# Substitutions in a minibinder against a universal stress protein

The target is a universal stress protein from Desulfocapsaceae.

Target sequence: MKNIKRVLIGVDLSDYSKETIESALTLTKGVEREFLILNVINVQDIEATPLEKSEVPKEDNVEKYITTTRVARLLKIEQMLEEYFPANRDKIKIIFRVGNPYKKILETVEEENVDLVVIASKGRSNLIGTLHGSTAENVFRHSPVPVLCVRRGATARPETADRNR

Starting binder: NDWPGPIRVENPEGKKEVEKMFKKTRKEVKEKGITDPKSIRKIILKGTAKFMAKHPDDITIDLSKFLKELKKLQ

Structure prediction before any mutation:
Amino acid sequence: MKNIKRVLIGVDLSDYSKETIESALTLTKGVEREFLILNVINVQDIEATPLEKSEVPKEDNVEKYITTTRVARLLKIEQMLEEYFPANRDKIKIIFRVGNPYKKILETVEEENVDLVVIASKGRSNLIGTLHGSTAENVFRHSPVPVLCVRRGATARPETADRNR
Amino acid sequence: NDWPGPIRVENPEGKKEVEKMFKKTRKEVKEKGITDPKSIRKIILKGTAKFMAKHPDDITIDLSKFLKELKKLQ
């Protein structure tokens, strides 16, 4: 019988990321497991970055966006782990990729011999009011391993200003 | 798929830079007598961020392996 030893956690640093990590760690409490946090710089975000009009982005500009964004994300992830999950920090690896989020998740499952994927049902760019985001839907449809889709808890709310909905 | 160091990158030039960074970190920790895991983690993070600022390549970070190696120096 195959045990779940390696857990991949998709983290896009949205309002859902803390709960996603927490759910993965809580599910496996009491069993020694390896955790891989995957952050993907979405190519759509690169293409949306303001550049000179009518020009294809220069390779150096794309690389600077990647390196700058990834450093900021590393610092945010490390701060989150130190603040909320210090006991688990030494069991967590952090993986950075560039590309389509769901494709990179699936590629990482294969490359790292992942046994379980944990992702939020919605991410950074998903519309409020939809049931599932496109990343979660595609991972669920195509994953060769079990997928845990984490939904926001009843008491959770967006970090944005509108709390009276 | 086990990577022997705490930072995995496929680019040959990047591998050399990672090796230089960790040699420098080991020397700093030993010379300054730093034994606090939180302080060691901060030094590793600073070096990792400097590397990532220069190299857009795919990267995997496993700081637990680096901490284990530094403890062997004590």
């Amino acid at each position: 019988m195959k045990n779940i030893k390696r857990v991949l956690i998709g983290v896009d640093l949205s309002d859902y990321s803390k709960e996603t990590i927490e759910s993965a760690l809580t599910l496996t409490k009491g069993v020694e497991r390896e955790f891989l946090i995957l952050n993907v710089i979405n190519v759509q975000d690169i293409e949306a970055t303001p550049l000179e009009k009518s020009e294809v982005p220069k390779e150096d500009n794309v690389e600077k966006y990647i390196t700058t964004t990834r450093v900021a994300r590393l610092l945010k992830i490390e701060q989150m782990l130190e603040e909320y999950f210090p006991a688990n920090r030494d069991k967590i690896k952090i993986i950075f990729r560039v590309g389509n989020p769901y494709k990179k998740i699936l590629e990482t499952v294969e490359e790292e011999n992942v046994d379980l994927v944990v992702i939020a049902s919605k991410g950074r760019s998903n519309l409020i009011g939809t049931l599932h985001g496109s990343t979660a839907e595609n991972v669920f449809r195509h994953s060769p391993v079990p997928v845990l889709c984490v939904r926001r808890g009843a008491t959770a709310r967006p970090e944005t200003a509108d709390r009276n909905r | 798929n086990d990577w022997p160091g705490p930072i995995r990158v496929e680019n040959p030039e990047g591998k050399k830079e990672v090796e230089k960074m960790f040699k420098k970190t080991r020397k700093e920790v030993k010379e300054k007598g730093i034994t606090d895991p939180k302080s060691i983690r901060k030094i590793i993070l600073k070096g990792t961020a400097k590397f990532m600022a220069k190299h857009p390549d795919d990267i995997t970070i496993d700081l637990s392996k680096f901490l284990k190696e530094l403890k062997k120096l004590q």

Every structure and binding outcome here is a model's prediction, not a measurement.

Mutant 1. The binder bearing R41->A and D62->M is predicted to stick to the target far worse than the incumbent, here the starting design. Binder R41, on helix 2, forms a salt bridge with target D90, and binder D62, in a loop, forms one with target K93. Neither replacement is charged, and the mutant finds no reliable placement. The lost charge pairs are a plausible cause, though their shares cannot be separated.

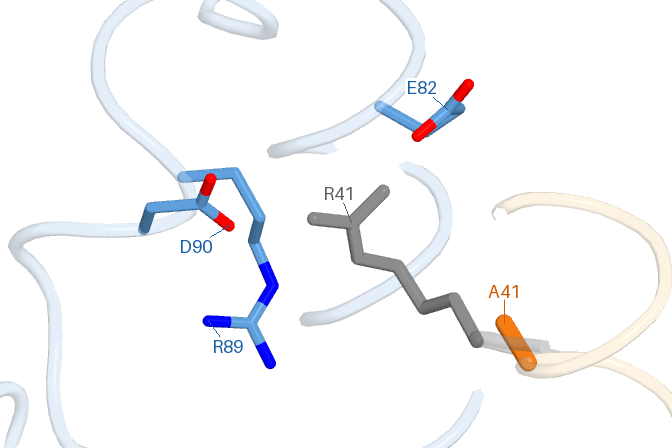
R41->A overlaid on the incumbent's pose near target E82, R89 and D90, with the old side chain gray, the new one orange and target residues blue. Only one of the repeated predictions is pictured each time, with dashes for its possible hydrogen bonds; only those that persist from model to model count as bonds in the text.

Mutant 2. D57->E with I59->P leaves the binder's predicted hold much looser, with no dependable pose. Loop residue D57 hydrogen-bonds through its backbone to target R70. I59, on the binder's strand 1, rests against R70 and makes backbone hydrogen bonds to target F96 and R97. Proline restricts the backbone and lacks an amide hydrogen, so it may disturb this strand pairing, but the longer acid at 57 could also be responsible.

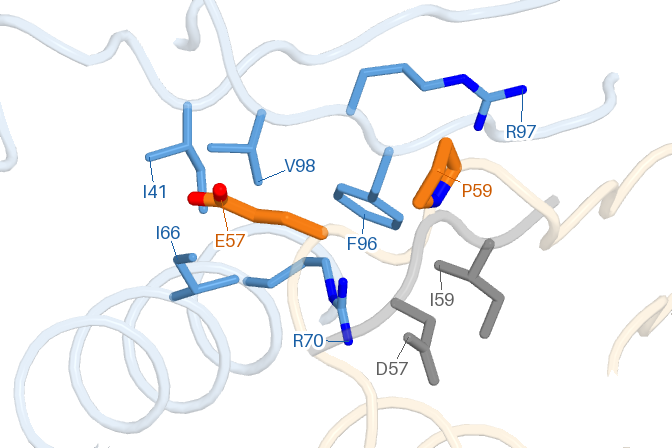
I59->P and D57->E overlaid on the incumbent's pose, with target I41, I66, R70, F96, R97 and V98.

Mutant 3. Computed for L45->H with D57->P: far weaker binding. Binder L45, on helix 2, lies against L74, L75 and E78 of a target helix. Histidine brings a polar ring to this largely greasy patch, while proline may reshape the loop that reaches target R70. The model cannot settle on a complex, so both explanations remain inferences.

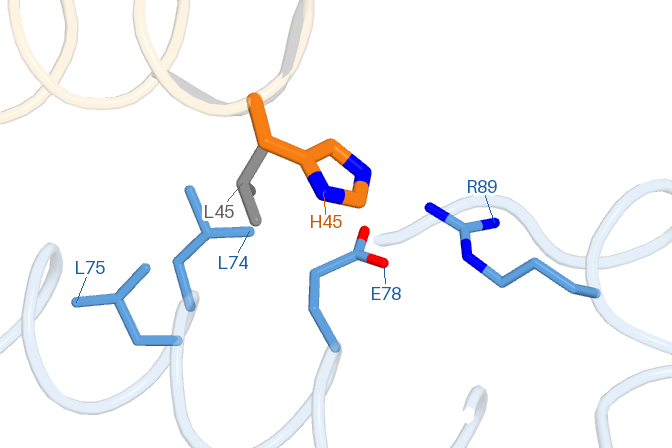
L45->H overlaid on the incumbent's pose, with target L74, L75, E78 and R89.

Mutant 4. K38->L with I59->V is expected to leave the complex about as strong as the incumbent's. Position 38, on helix 2, only grazes target E82 as lysine, and E82 and R89 as leucine. V59 keeps the backbone bonds and leans on target F96 instead of R70. Binder R41 switches its salt bridge from target D90 to E78, and binder D62 loses its bridge to K93. With no net gain, neither substitution is kept.

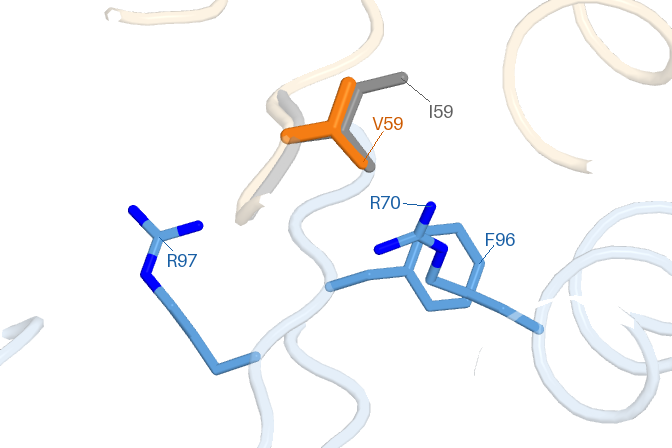
I59->V, with target R70, F96 and R97.

Mutant 5. Grafting R8->N and R41->V onto the incumbent greatly loosens its predicted grip, and no convincing pose emerges. Binder R8, in a loop, pairs with target E112, as R41 does with D90. Each arginine also sits near a target arginine, R97 and R89 respectively, but any relief from that repulsion appears too small to make up for removing them.

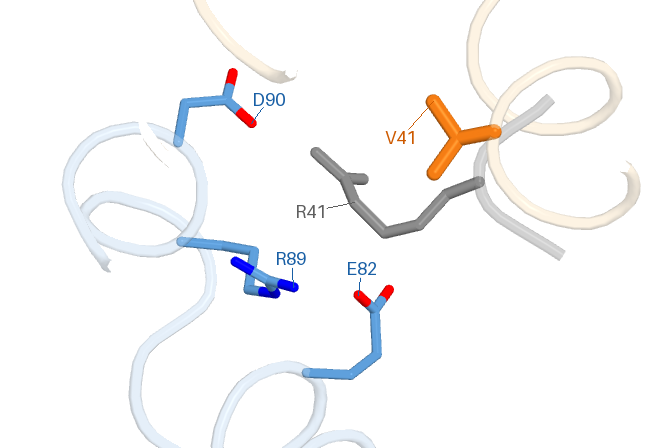
R41->V overlaid on the incumbent's pose, with target E82, R89 and D90.

Mutant 6. The binder bearing L45->D and S64->D is modelled as sticking far worse than the incumbent, without a settled pose. Aspartate at 45 would face the target's leucines and the like-charged E78. Binder S64, on helix 3, hydrogen-bonds to the backbone of target D90, so an aspartate there would also approach another acid. Either repulsion could contribute.

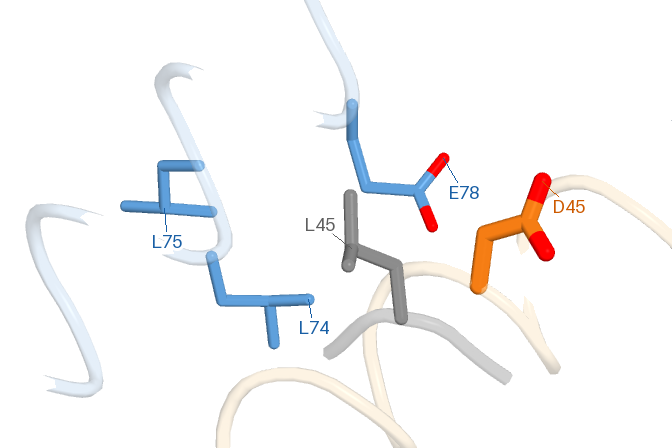
L45->D overlaid on the incumbent's pose, with target L74, L75 and E78.

Mutant 7. A49->L with M52->R leaves the computed hold much looser, and the binder's placement uncertain. Both positions lie on helix 2. A49 just brushes target V71 and L74, while M52 nestles against R70, L74 and F96. Leucine may crowd the former site, and arginine would bring a positive charge to the latter, on nonpolar surface beside R70.

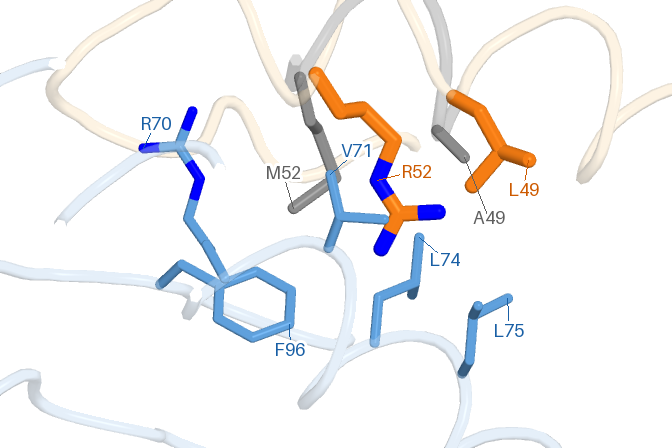
M52->R and A49->L overlaid on the incumbent's pose, with target R70, V71, L74, L75 and F96.

Mutant 8. Computed for L45->E with I61->M: far weaker binding, with no trustworthy pose. Glutamate again puts an acid beside target E78. Binder I61, on strand 1, pairs its backbone with target I94 and fits its side chain against L74, I94 and F96. Methionine is also nonpolar, but lacks the beta branch that suits a strand, so it may add to the loss.

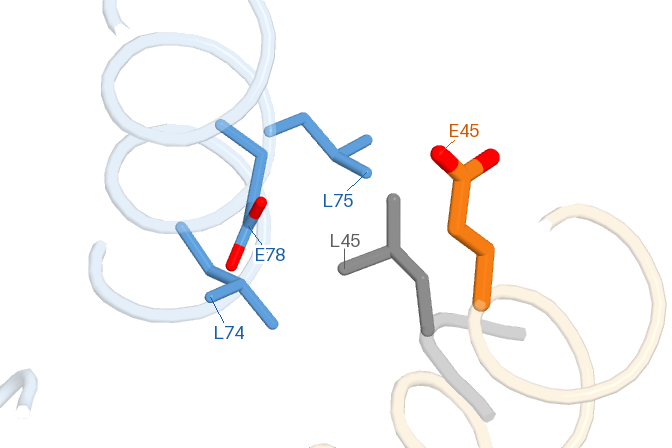
L45->E overlaid on the incumbent's pose, with target L74, L75 and E78.

Mutant 9. R41->M with I61->F is expected to weaken the complex severely, leaving its arrangement unresolved. Methionine keeps much of arginine's reach but cannot form the salt bridge to target D90. Phenylalanine may be too bulky for the space beside target I94 and F96. Alanine, valine and methionine at 41 now all accompany large losses, though never as the only substitution.

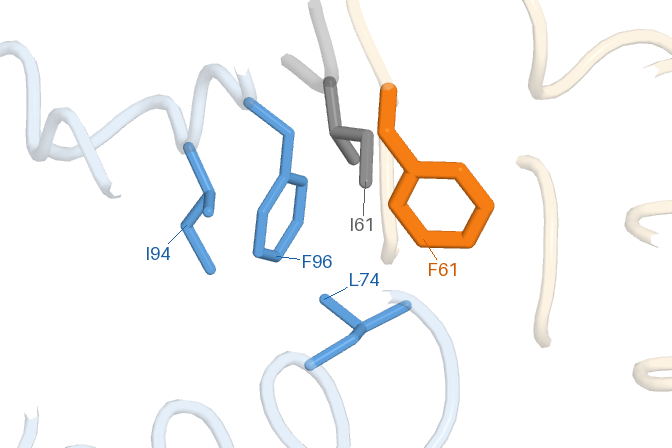
I61->F, with target L74, I94 and F96.

Mutant 10. Grafting K38->D and L45->V onto the incumbent improves its predicted grip. Where lysine hardly reached the target, D38 makes a salt bridge with target R89, and binder R41 gains one with E78. V45 still touches E78 but gives up L74 and L75, and binder I61 also loses L74. The new charge pairs plausibly outweigh the lost packing, although neither substitution is isolated. Both carry forward in the new incumbent.

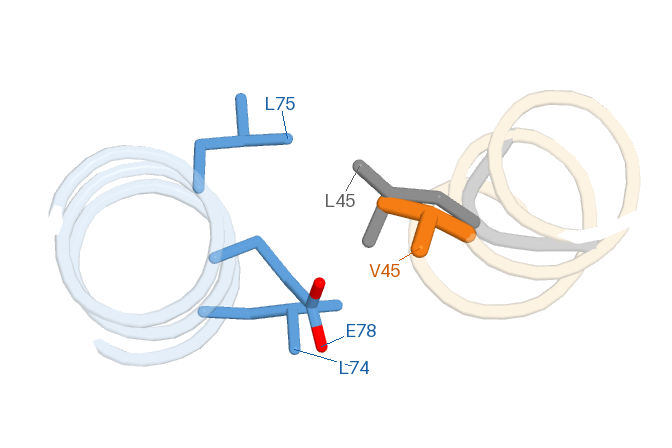
L45->V, with target L74, L75 and E78.

Mutant 11. The binder bearing M52->Y and I61->Y is predicted to stick far worse than the incumbent and has no clear pose. M52 and I61 both contact target F96, one from the binder's helix and the other from its strand. Rigid rings tipped with hydroxyls probably fit poorly where these aliphatic side chains sit.

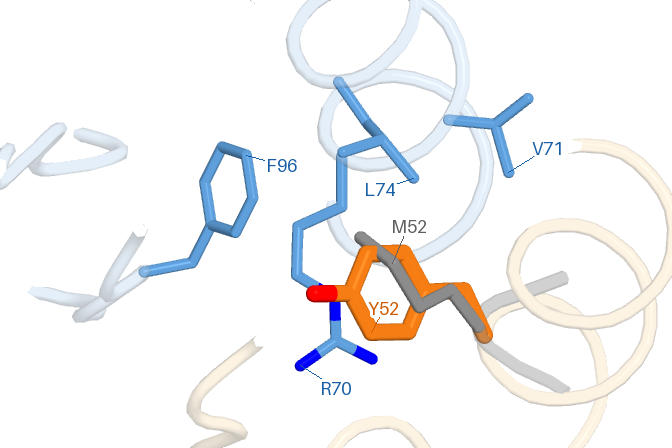
M52->Y, with target R70, V71, L74 and F96.

Mutant 12. M52->K with D58->T leaves the modelled hold much looser, again without a credible pose. Lysine, like arginine before it, would put a positive charge beside target R70. Binder D58, in the loop before strand 1, lies against target R97 and forms a salt bridge with it, which threonine cannot do. Both changes look electrostatically unfavorable.

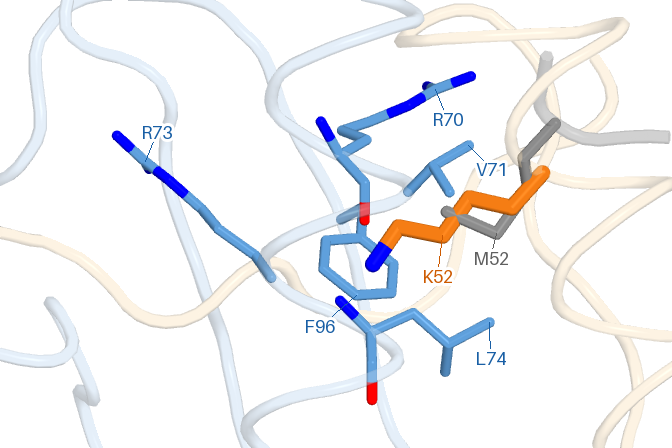
M52->K overlaid on the incumbent's pose, with target R70, V71, R73, L74 and F96.

Mutant 13. Computed for V45->I with D58->E: essentially unaltered binding. I45 touches target E78 just as valine does. E58 keeps the bridge to target R97 and reaches K104 as well, yet the extra pairing brings no evident gain. These conservative changes seem tolerated, and the incumbent stays.

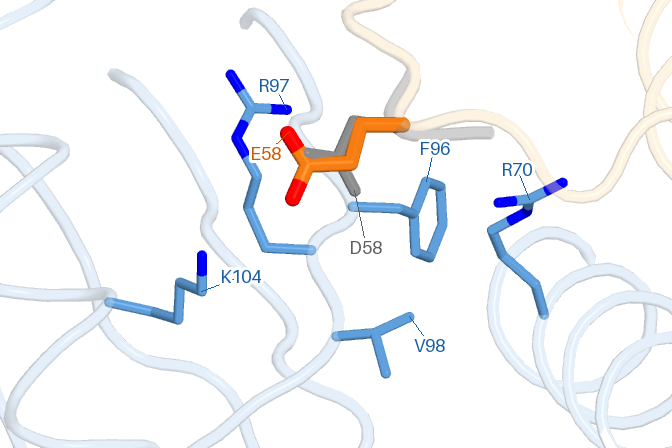
D58->E, with target R70, F96, R97, V98 and K104.

Mutant 14. H55->Q with I59->V is expected to weaken the complex. Loop residue 55 keeps its backbone hydrogen bond to target R70, and binder M52 gains one. V59 again trades packing on R70 for F96. Since I59->V was part of the neutral mutant 4, suspicion falls on glutamine, but the background differs and the contacts do not explain the loss.

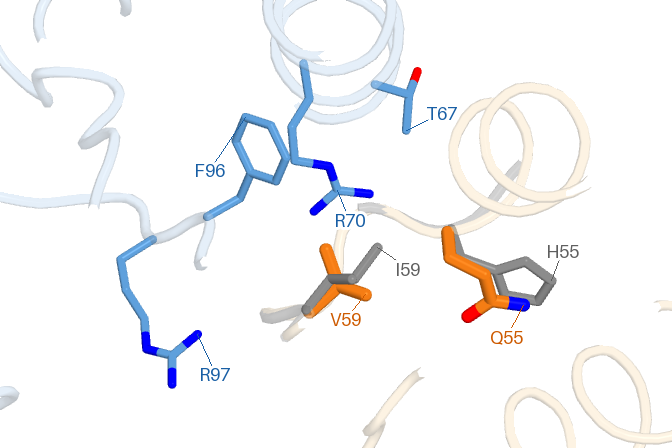
I59->V and H55->Q, with target T67, R70, F96 and R97.

Mutant 15. Grafting M52->L and S64->G onto the incumbent tightens its predicted grip. L52 stays against target R70 and L74, though it loses F96 in this model. G64 gives up serine's hydrogen bond and only skims target D90, and binder P56 loses its backbone bond to R70. These lost contacts do not account for a gain; perhaps the less flexible leucine settles at lower cost. This mutant becomes the incumbent.

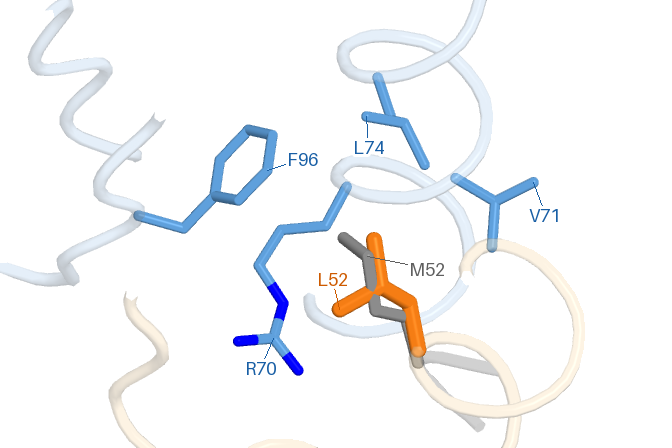
M52->L, with target R70, V71, L74 and F96.

Mutant 16. The binder bearing P4->D and T60->I is computed to stick better than the incumbent. Loop position 4 has no lasting target contact before or after. On strand 1, I60 keeps threonine's contact with target I95 and extends to E112, while binder I59 gains packing on F96 and loses its backbone bond to R97. A greasier beta-branched side chain against I95 is the likelier cause, though D4 may act indirectly. Both are kept.

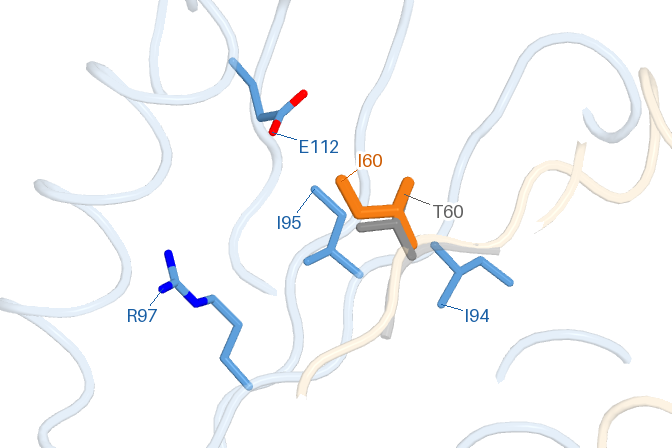
T60->I, with target I94, I95, R97 and E112.

Mutant 17. T48->V with I59->P leaves the predicted hold looser than the incumbent's. V48, on helix 2, rests on target L74 as threonine does. P59 retains packing and a backbone bond with target F96 and adds a bond to R97, so proline need not abolish strand pairing. Binder D58 gains a salt bridge to target R70, but H55 loses its bond to R70 and P56 slips off I66. This disturbance of the loop may explain the loss, and neither substitution is kept.

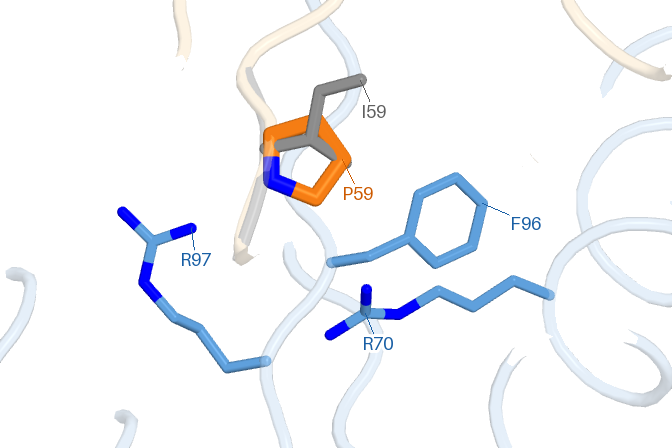
I59->P, with target R70, F96 and R97.

The best design overall is mutant 16, which carries P4->D, K38->D, L45->V, M52->L, T60->I and S64->G. It is predicted to bind far better than the starting design, with a confidently modelled interface.

Final binder: NDWDGPIRVENPEGKKEVEKMFKKTRKEVKEKGITDPDSIRKIIVKGTAKFLAKHPDDIIIDLGKFLKELKKLQ

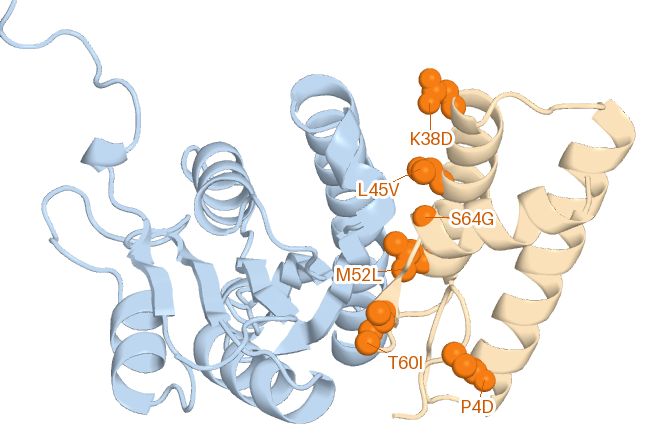
The final complex, with the target pale blue, the binder pale orange and side chains that differ from the start as orange spheres.

The predictions favor a binder that pairs a strand with target I94 and F96 and lays a helix across R70, L74 and E78. The strand does best with isoleucines at binder positions 59, 60 and 61, covering target I95 and F96. The helix favors aliphatic side chains: valine or isoleucine at 45, and leucine at 52, which in the final model touches F96 as well as R70 and L74. Binder T48 also rests on L74, and the loop from H55 to D57 presents its backbone to R70.

Around this core, the predictions favor complementary charges: binder D38 for target R89, R41 for E78 and D90, an acid at 58 for R97, and R8 for E112. They disfavor polar or charged residues at 45, basic or aromatic residues at 52, methionine or aromatics at 61, proline at 57 or 59, and removal of R41. Because every substitution comes with a partner, these preferences are inferred from pairs, and those that recur deserve the most weight.